# A minibinder against ribosomal protein uS8

The starting design was a 64-residue minibinder with two helices joined by a loop. Its target was the small ribosomal subunit protein uS8 from Candidatus Vogelbacteria.

Target sequence: MDPIAQMLTSLKNAAMARKTEVVIPFSKVKMAMAEILEREGYLVSAVKKGKKMRHFIYCELAYQTDNPRLQEVKRVSKLSKRVYAGYQELHPVRQGRGLTIVSTPHGLLTDKQARIAKVGGEVLCQIW

Starting design: MTEAEFKELRAMRAKADVLFVELLKLTGSANPKKYKFKTSEEKELGGQYFKVLKQIAEYKEKLQ

Folding the sequences together gives this model.
Amino acid sequence: MDPIAQMLTSLKNAAMARKTEVVIPFSKVKMAMAEILEREGYLVSAVKKGKKMRHFIYCELAYQTDNPRLQEVKRVSKLSKRVYAGYQELHPVRQGRGLTIVSTPHGLLTDKQARIAKVGGEVLCQIW
Amino acid sequence: MTEAEFKELRAMRAKADVLFVELLKLTGSANPKKYKFKTSEEKELGGQYFKVLKQIAEYKEKLQ
């Protein structure tokens, strides 16, 4: 299982279990993903913590009443099969109520940002 | 959240996305929070972007 898929599974499992927080091993890609999820309202916060060589991302999950904001995660591009798309192929997820995270030469973008920038890349995941 | 509140939040986020991409084109960085703005153009655009983010955060806090 790849590190991105592990992160997504951990977030979904924690949300299904109604946990307040989940701790994820740090990486630059994972932190960039967590920051997108925070900005988009799936996480209340995402904070890098740790000392020297052991850093973690502390993710506080967002809830609306009894329901997690994060409903589902889908790993799209996998180590066994990479998936790439041009910006014109990025269609709204759940009529705009979800997002696609795309890895571009400039960093991770949402589907909406990628379409505005007219840049495509590797389709990492979809979240809703 | 009401439909009106959702539409308002969505409009603010769309504005933020436009500013984010404009800032990306100017700076080459997909991480405006960590980028040090150098030119007056960068500072003005960054200011507009972070102002919209603040408005979004304040609006979300009002809804709670």

All structures and outcomes here were computed by prediction rather than measured.

The binder sat on its first helix. Its F20, V21 and L24 covered a patch formed by target H106, L109, Q113, I116 and A117, and its F6 lay against target R97. Binder D17 hydrogen-bonded to target Q113 but was near the like-charged target E40, just as binder R10 was near target K112.

Swaps are always in the binder, and each design was compared with its parent, the best design up to then.

## The loop and the middle of helix 1

The binding prediction for A30H, in the loop, was a gain. Alanine had only grazed target H106 and G107. The larger histidine packed against target A32, G107 and L108 and hydrogen-bonded to the L108 backbone, while its own backbone bonded to target R39, probably anchoring the loop. The binder shifted, bringing its F20 onto target R39 and its F6 off target R97. This became the parent.

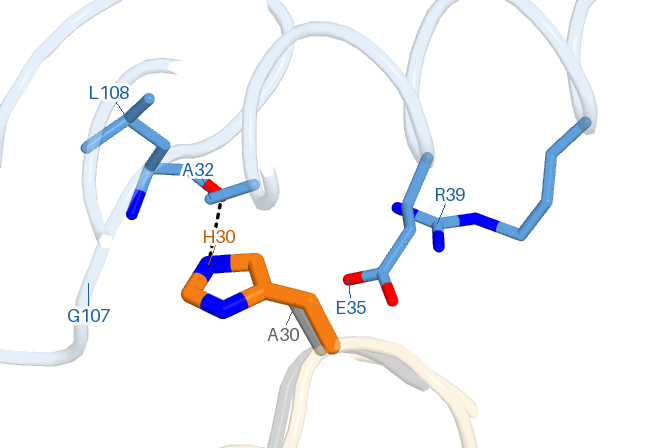
A30H near target G107 and L108, with the old binder overlaid on the new pose, the old side chain gray, the new one orange and target residues blue. In every panel, a dashed line is a polar contact in that particular model; the discussion ignores those that don't recur across predictions.

When V18I was introduced in helix 1, the modelled complex was about as tight as before. Both side chains rested on target I116, so the extra carbon found no new partner. The parent stayed.

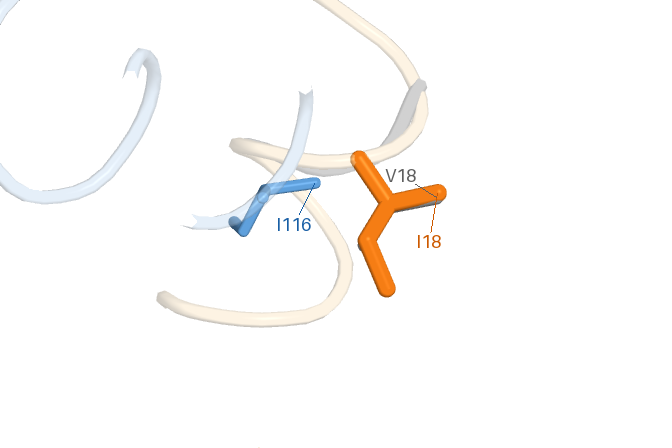
V18I beside target I116.

Predicted affinity after F20Y was essentially unchanged. The ring still packed against target R39 and Q113, and the hydroxyl added a hydrogen bond to R39, perhaps worth no more than the water it displaced. The swap was not kept.

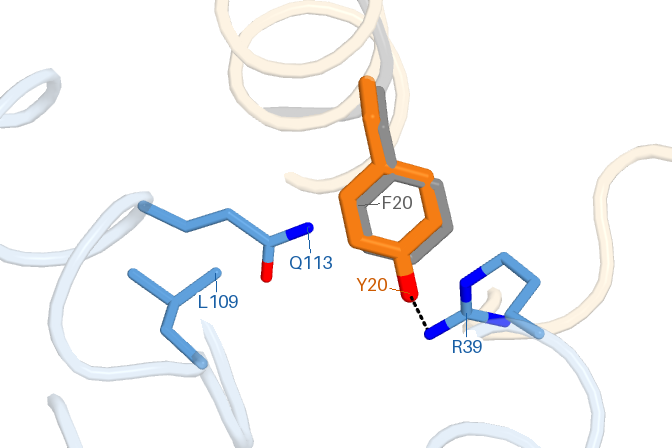
F20Y with target R39, L109 and Q113.

A14V with V18I left the binder's predicted hold tighter. Binder I18 packed on target I116 as valine had, and position 14 only brushed it before and after. Since V18I alone had been neutral, V14 or the pairing probably mattered, though the contacts did not show how. Both swaps were carried forward.

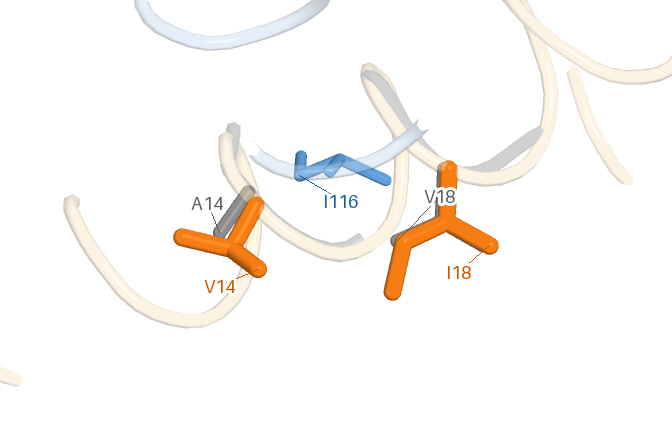
A14V and V18I beside target I116.

## The faces toward target R39, L108 and Q113

Following D17N, F20R and L26M, the complex was predicted to be far less stable. No reliable pose emerged, and the parent stayed. Binder D17 and F20 had both contacted target Q113, whereas L26 had no steady partner. Arginine at 20 may have been repelled by target R39, but the swaps could not be separated.

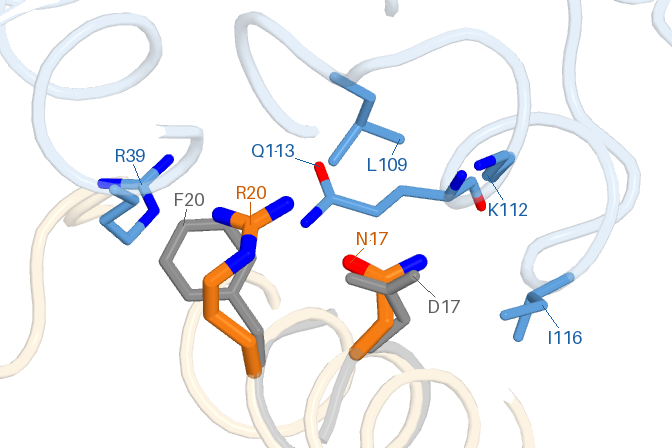
D17N and F20R overlaid on the parent's pose, near target R39 and Q113.

The computed binding call for F20Q, K25Q and H30V was a large loss. The design could not be placed with confidence and was dropped. It gave up the ring against target R39 and Q113, the lysine against target H106 and the histidine against target L108. Valine had no side-chain group to replace the histidine's hydrogen bond.

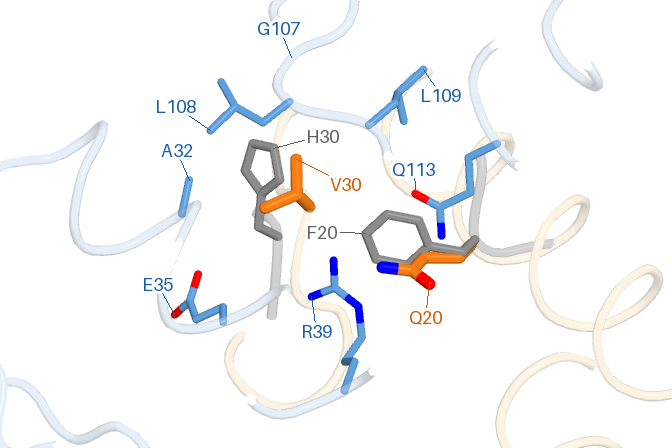
F20Q and H30V overlaid on the parent's pose, near target R39, L108 and Q113.

With F20Q and L24S introduced, the modelled complex was much weaker. It too lacked a dependable pose and was discarded. Binder L24 had covered target H106, G107 and L109, so making it and F20 smaller and polar probably stripped the interface of its hydrophobic center.

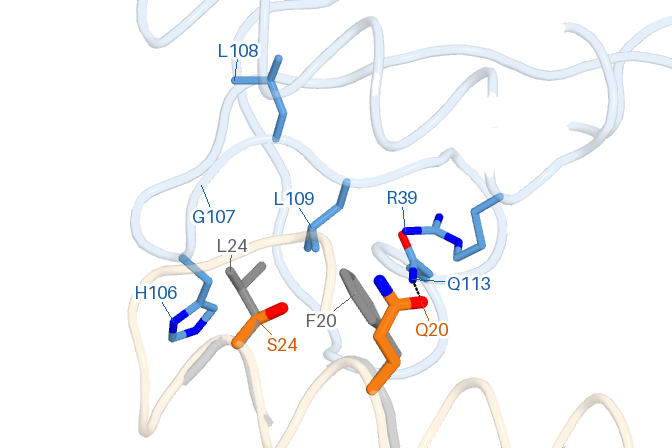
F20Q and L24S with target R39, H106, L109 and Q113.

Predicted affinity after F20R, H30P and N31S was sharply reduced. No pose was convincing, and the parent remained. Besides losing the ring at 20, the design removed the histidine's packing and the asparagine that hydrogen-bonded to target E35. Proline may also have bent the loop.

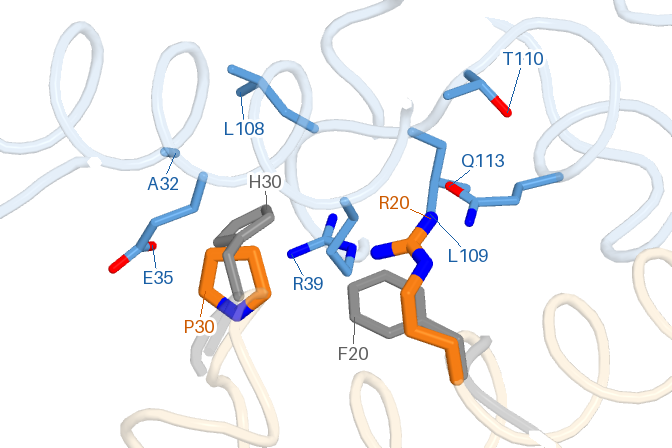
F20R and H30P overlaid on the parent's pose, near target E35, R39 and L108.

## Helix 2 and the loop

H30A, L53M and K60R together left the predicted hold tighter. Back to alanine, position 30 only skimmed the target, but two helix 2 positions that had lacked steady partners now engaged it. Binder M53 packed against target R39. Binder R60 lay on target E40 and G41 and hydrogen-bonded to the backbone of R39 and E40, a natural role for arginine at a helix end rich in free carbonyls.

The pose shifted again. Binder F6 returned to target R97, binder E3 formed a salt bridge with that arginine, and binder F20 regained target L109, while binder I18 left target I116. All three swaps entered the new parent.

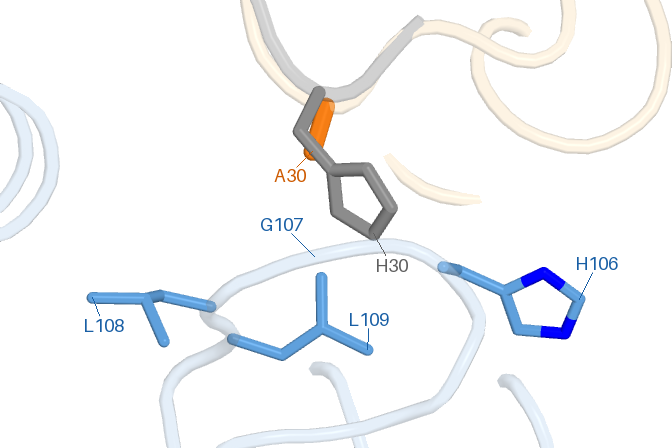
H30A near target H106, G107, L108 and L109, with the old binder overlaid on the new pose.

## Helix 1 along target R97 and Q113

Following F6R and D17N, the complex was computed to be less stable. Binder N17 kept the hydrogen bond to target Q113 and shed the charge near target E40. Binder R6, however, replaced ring packing on target R97 with a like charge, a plausible cause. The salt bridges from binder E3 to target R97 and binder R13 to target E40 also disappeared. The parent stayed.

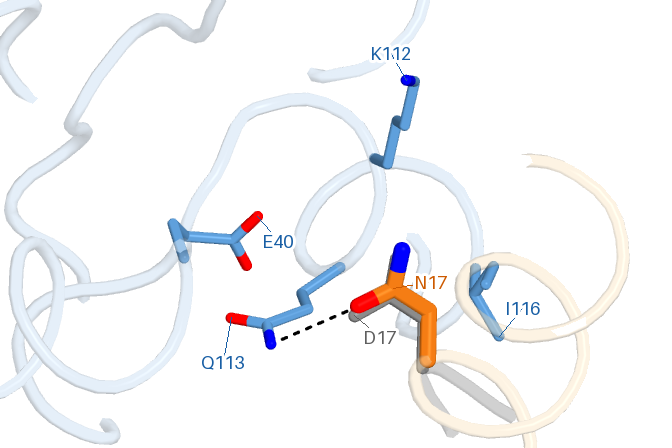
D17N with target E40, K112, Q113 and I116.

The binding prediction for D17G, V21Y and L24I was a heavy loss. The design found no trustworthy pose and was set aside. Glycine removed the side chain bonded to target Q113 and may have loosened the helix. Tyrosine may have been too bulky where valine had fitted against target Q113, I116 and A117, and isoleucine changed the shape facing target H106 and L109.

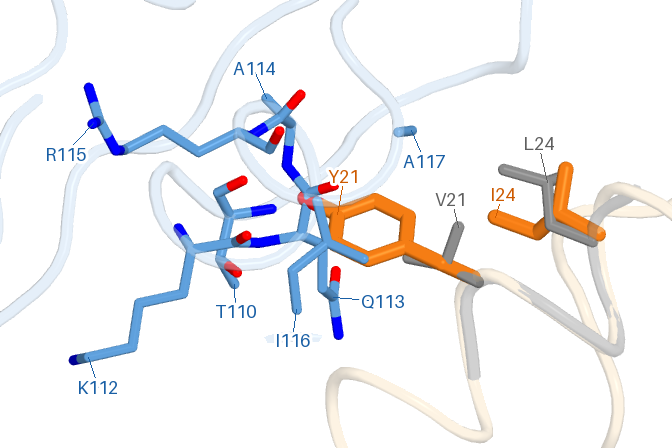
V21Y and L24I overlaid on the parent's pose, near target Q113, I116 and A117.

When F6Y, D17H and R60M were introduced, the modelled complex was weaker. Binder Y6 still packed on target R97, and binder H17 kept the bond to target Q113 while reaching target K112. Binder M60 retained only the contact with target G41, so the lost backbone hydrogen bonds were the likeliest cost. None of the swaps was kept.

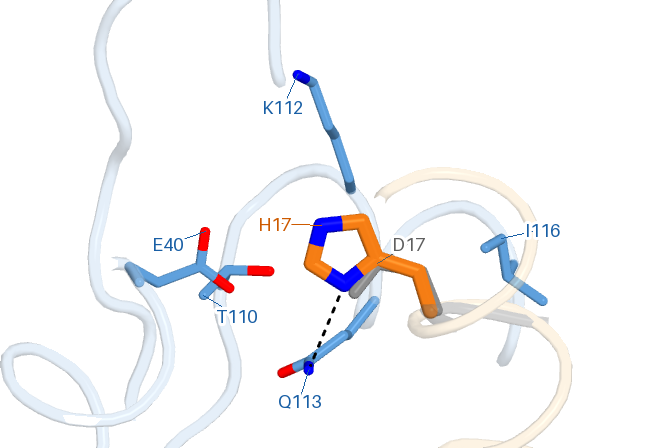
D17H with target E40, K112 and Q113.

Predicted affinity after F6E, D17N and V21M was greatly reduced. In a shifted pose, binder E6 bonded to target Q64 instead of pairing with R97, N17 lost its bond to target Q113, and M21 missed target A117. New backbone bonds from the loop to target H106 apparently could not offset this and the lost salt bridges of binder E3 and R13. The parent was retained.

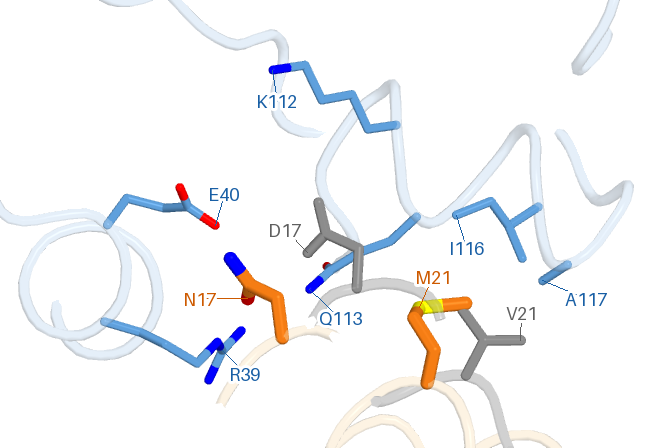
D17N and V21M with target E40, Q113, I116 and A117.

## Position 14 and the side chains around target R39

V14A left the predicted hold about as it was. Neither residue had a steady target contact, so any earlier benefit of valine may have depended on the previous pose. The parent kept V14.

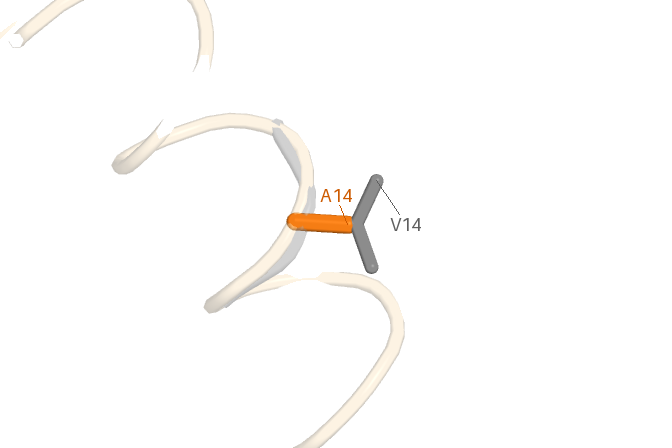
V14A, with no target residue close enough to be drawn.

Following M53L, the complex was predicted to be less stable. Leucine only grazed target R39, where methionine had packed against it. This lone swap showed that M53 contributed, probably through its longer, more flexible reach, and methionine stayed.

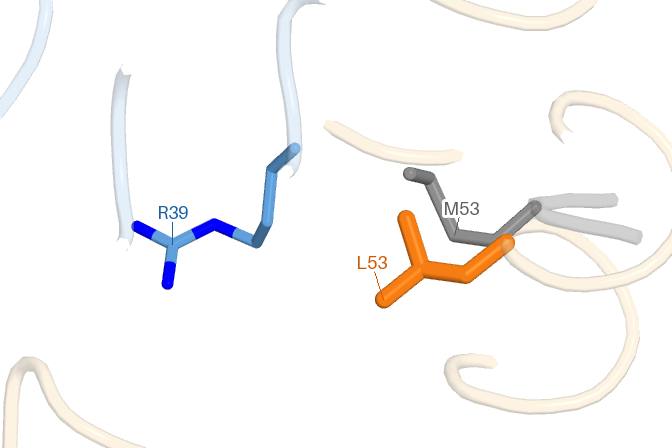
M53L beside target R39.

The computed binding call for F6L, F20L and Y49F was a loss. Binder L6 no longer held target R97, the salt bridge from binder E3 went too, and binder L20 kept target Q113 but lost L109. Closer packing of binder F49 on target R39 did not appear to make up for the two missing rings. The parent stood.

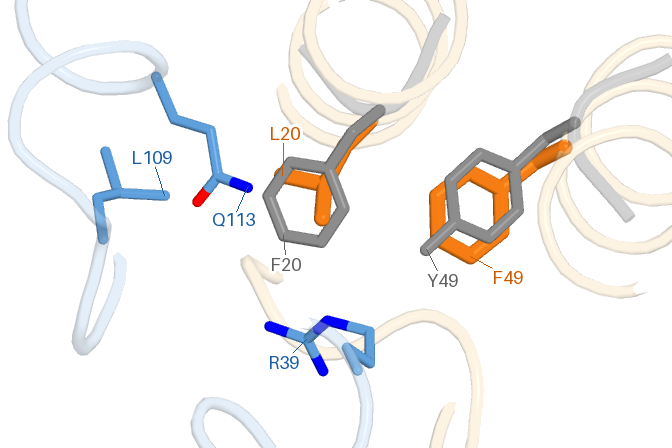
F20L and Y49F with target R39, L109 and Q113.

## The whole interface

The best design carried A14V, V18I, L53M and K60R. It was predicted to bind far better than the start, with a confidently modelled interface.

Final design: MTEAEFKELRAMRVKADILFVELLKLTGSANPKKYKFKTSEEKELGGQYFKVMKQIAEYREKLQ

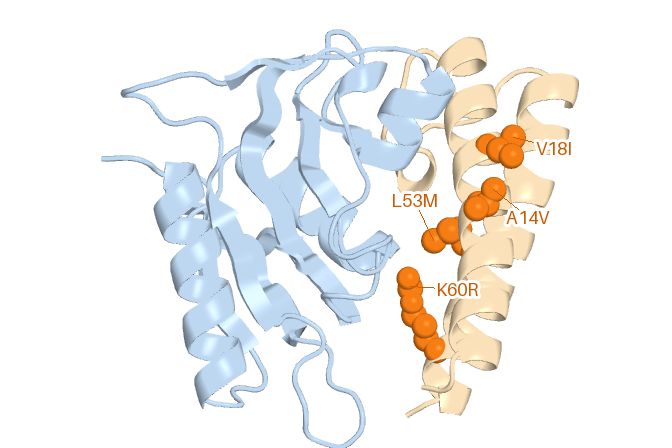
The final complex, with the target pale blue, the binder pale orange and side chains differing from the start as orange spheres.

The predictions favored a hydrophobic center on helix 1: an aromatic ring at binder position 20, a compact valine at 21 and leucine at 24, covering target H106, L109, Q113, I116 and A117. On helix 2 they favored a long methionine at 53 against target R39 and an arginine at 60 to bond with the target backbone.

Around this center, the favored design placed a ring at 6 against target R97 and a hydrogen-bonding side chain at 17 toward target Q113. Binder N31 bonded to target E35, and binder E3, R13, K33 and K34 formed salt bridges with target R97, E40, E38 and E35, respectively. Positions 14 and 18 were more tolerant, and histidine at 30 was dispensable once helix 2 engaged.

The predictions argued against leucine at 53. They also disfavored designs with charge at 6, non-aromatic residues at 20, bulk at 21, serine at 24 or methionine at 60, although those swaps were only tried in combination with others.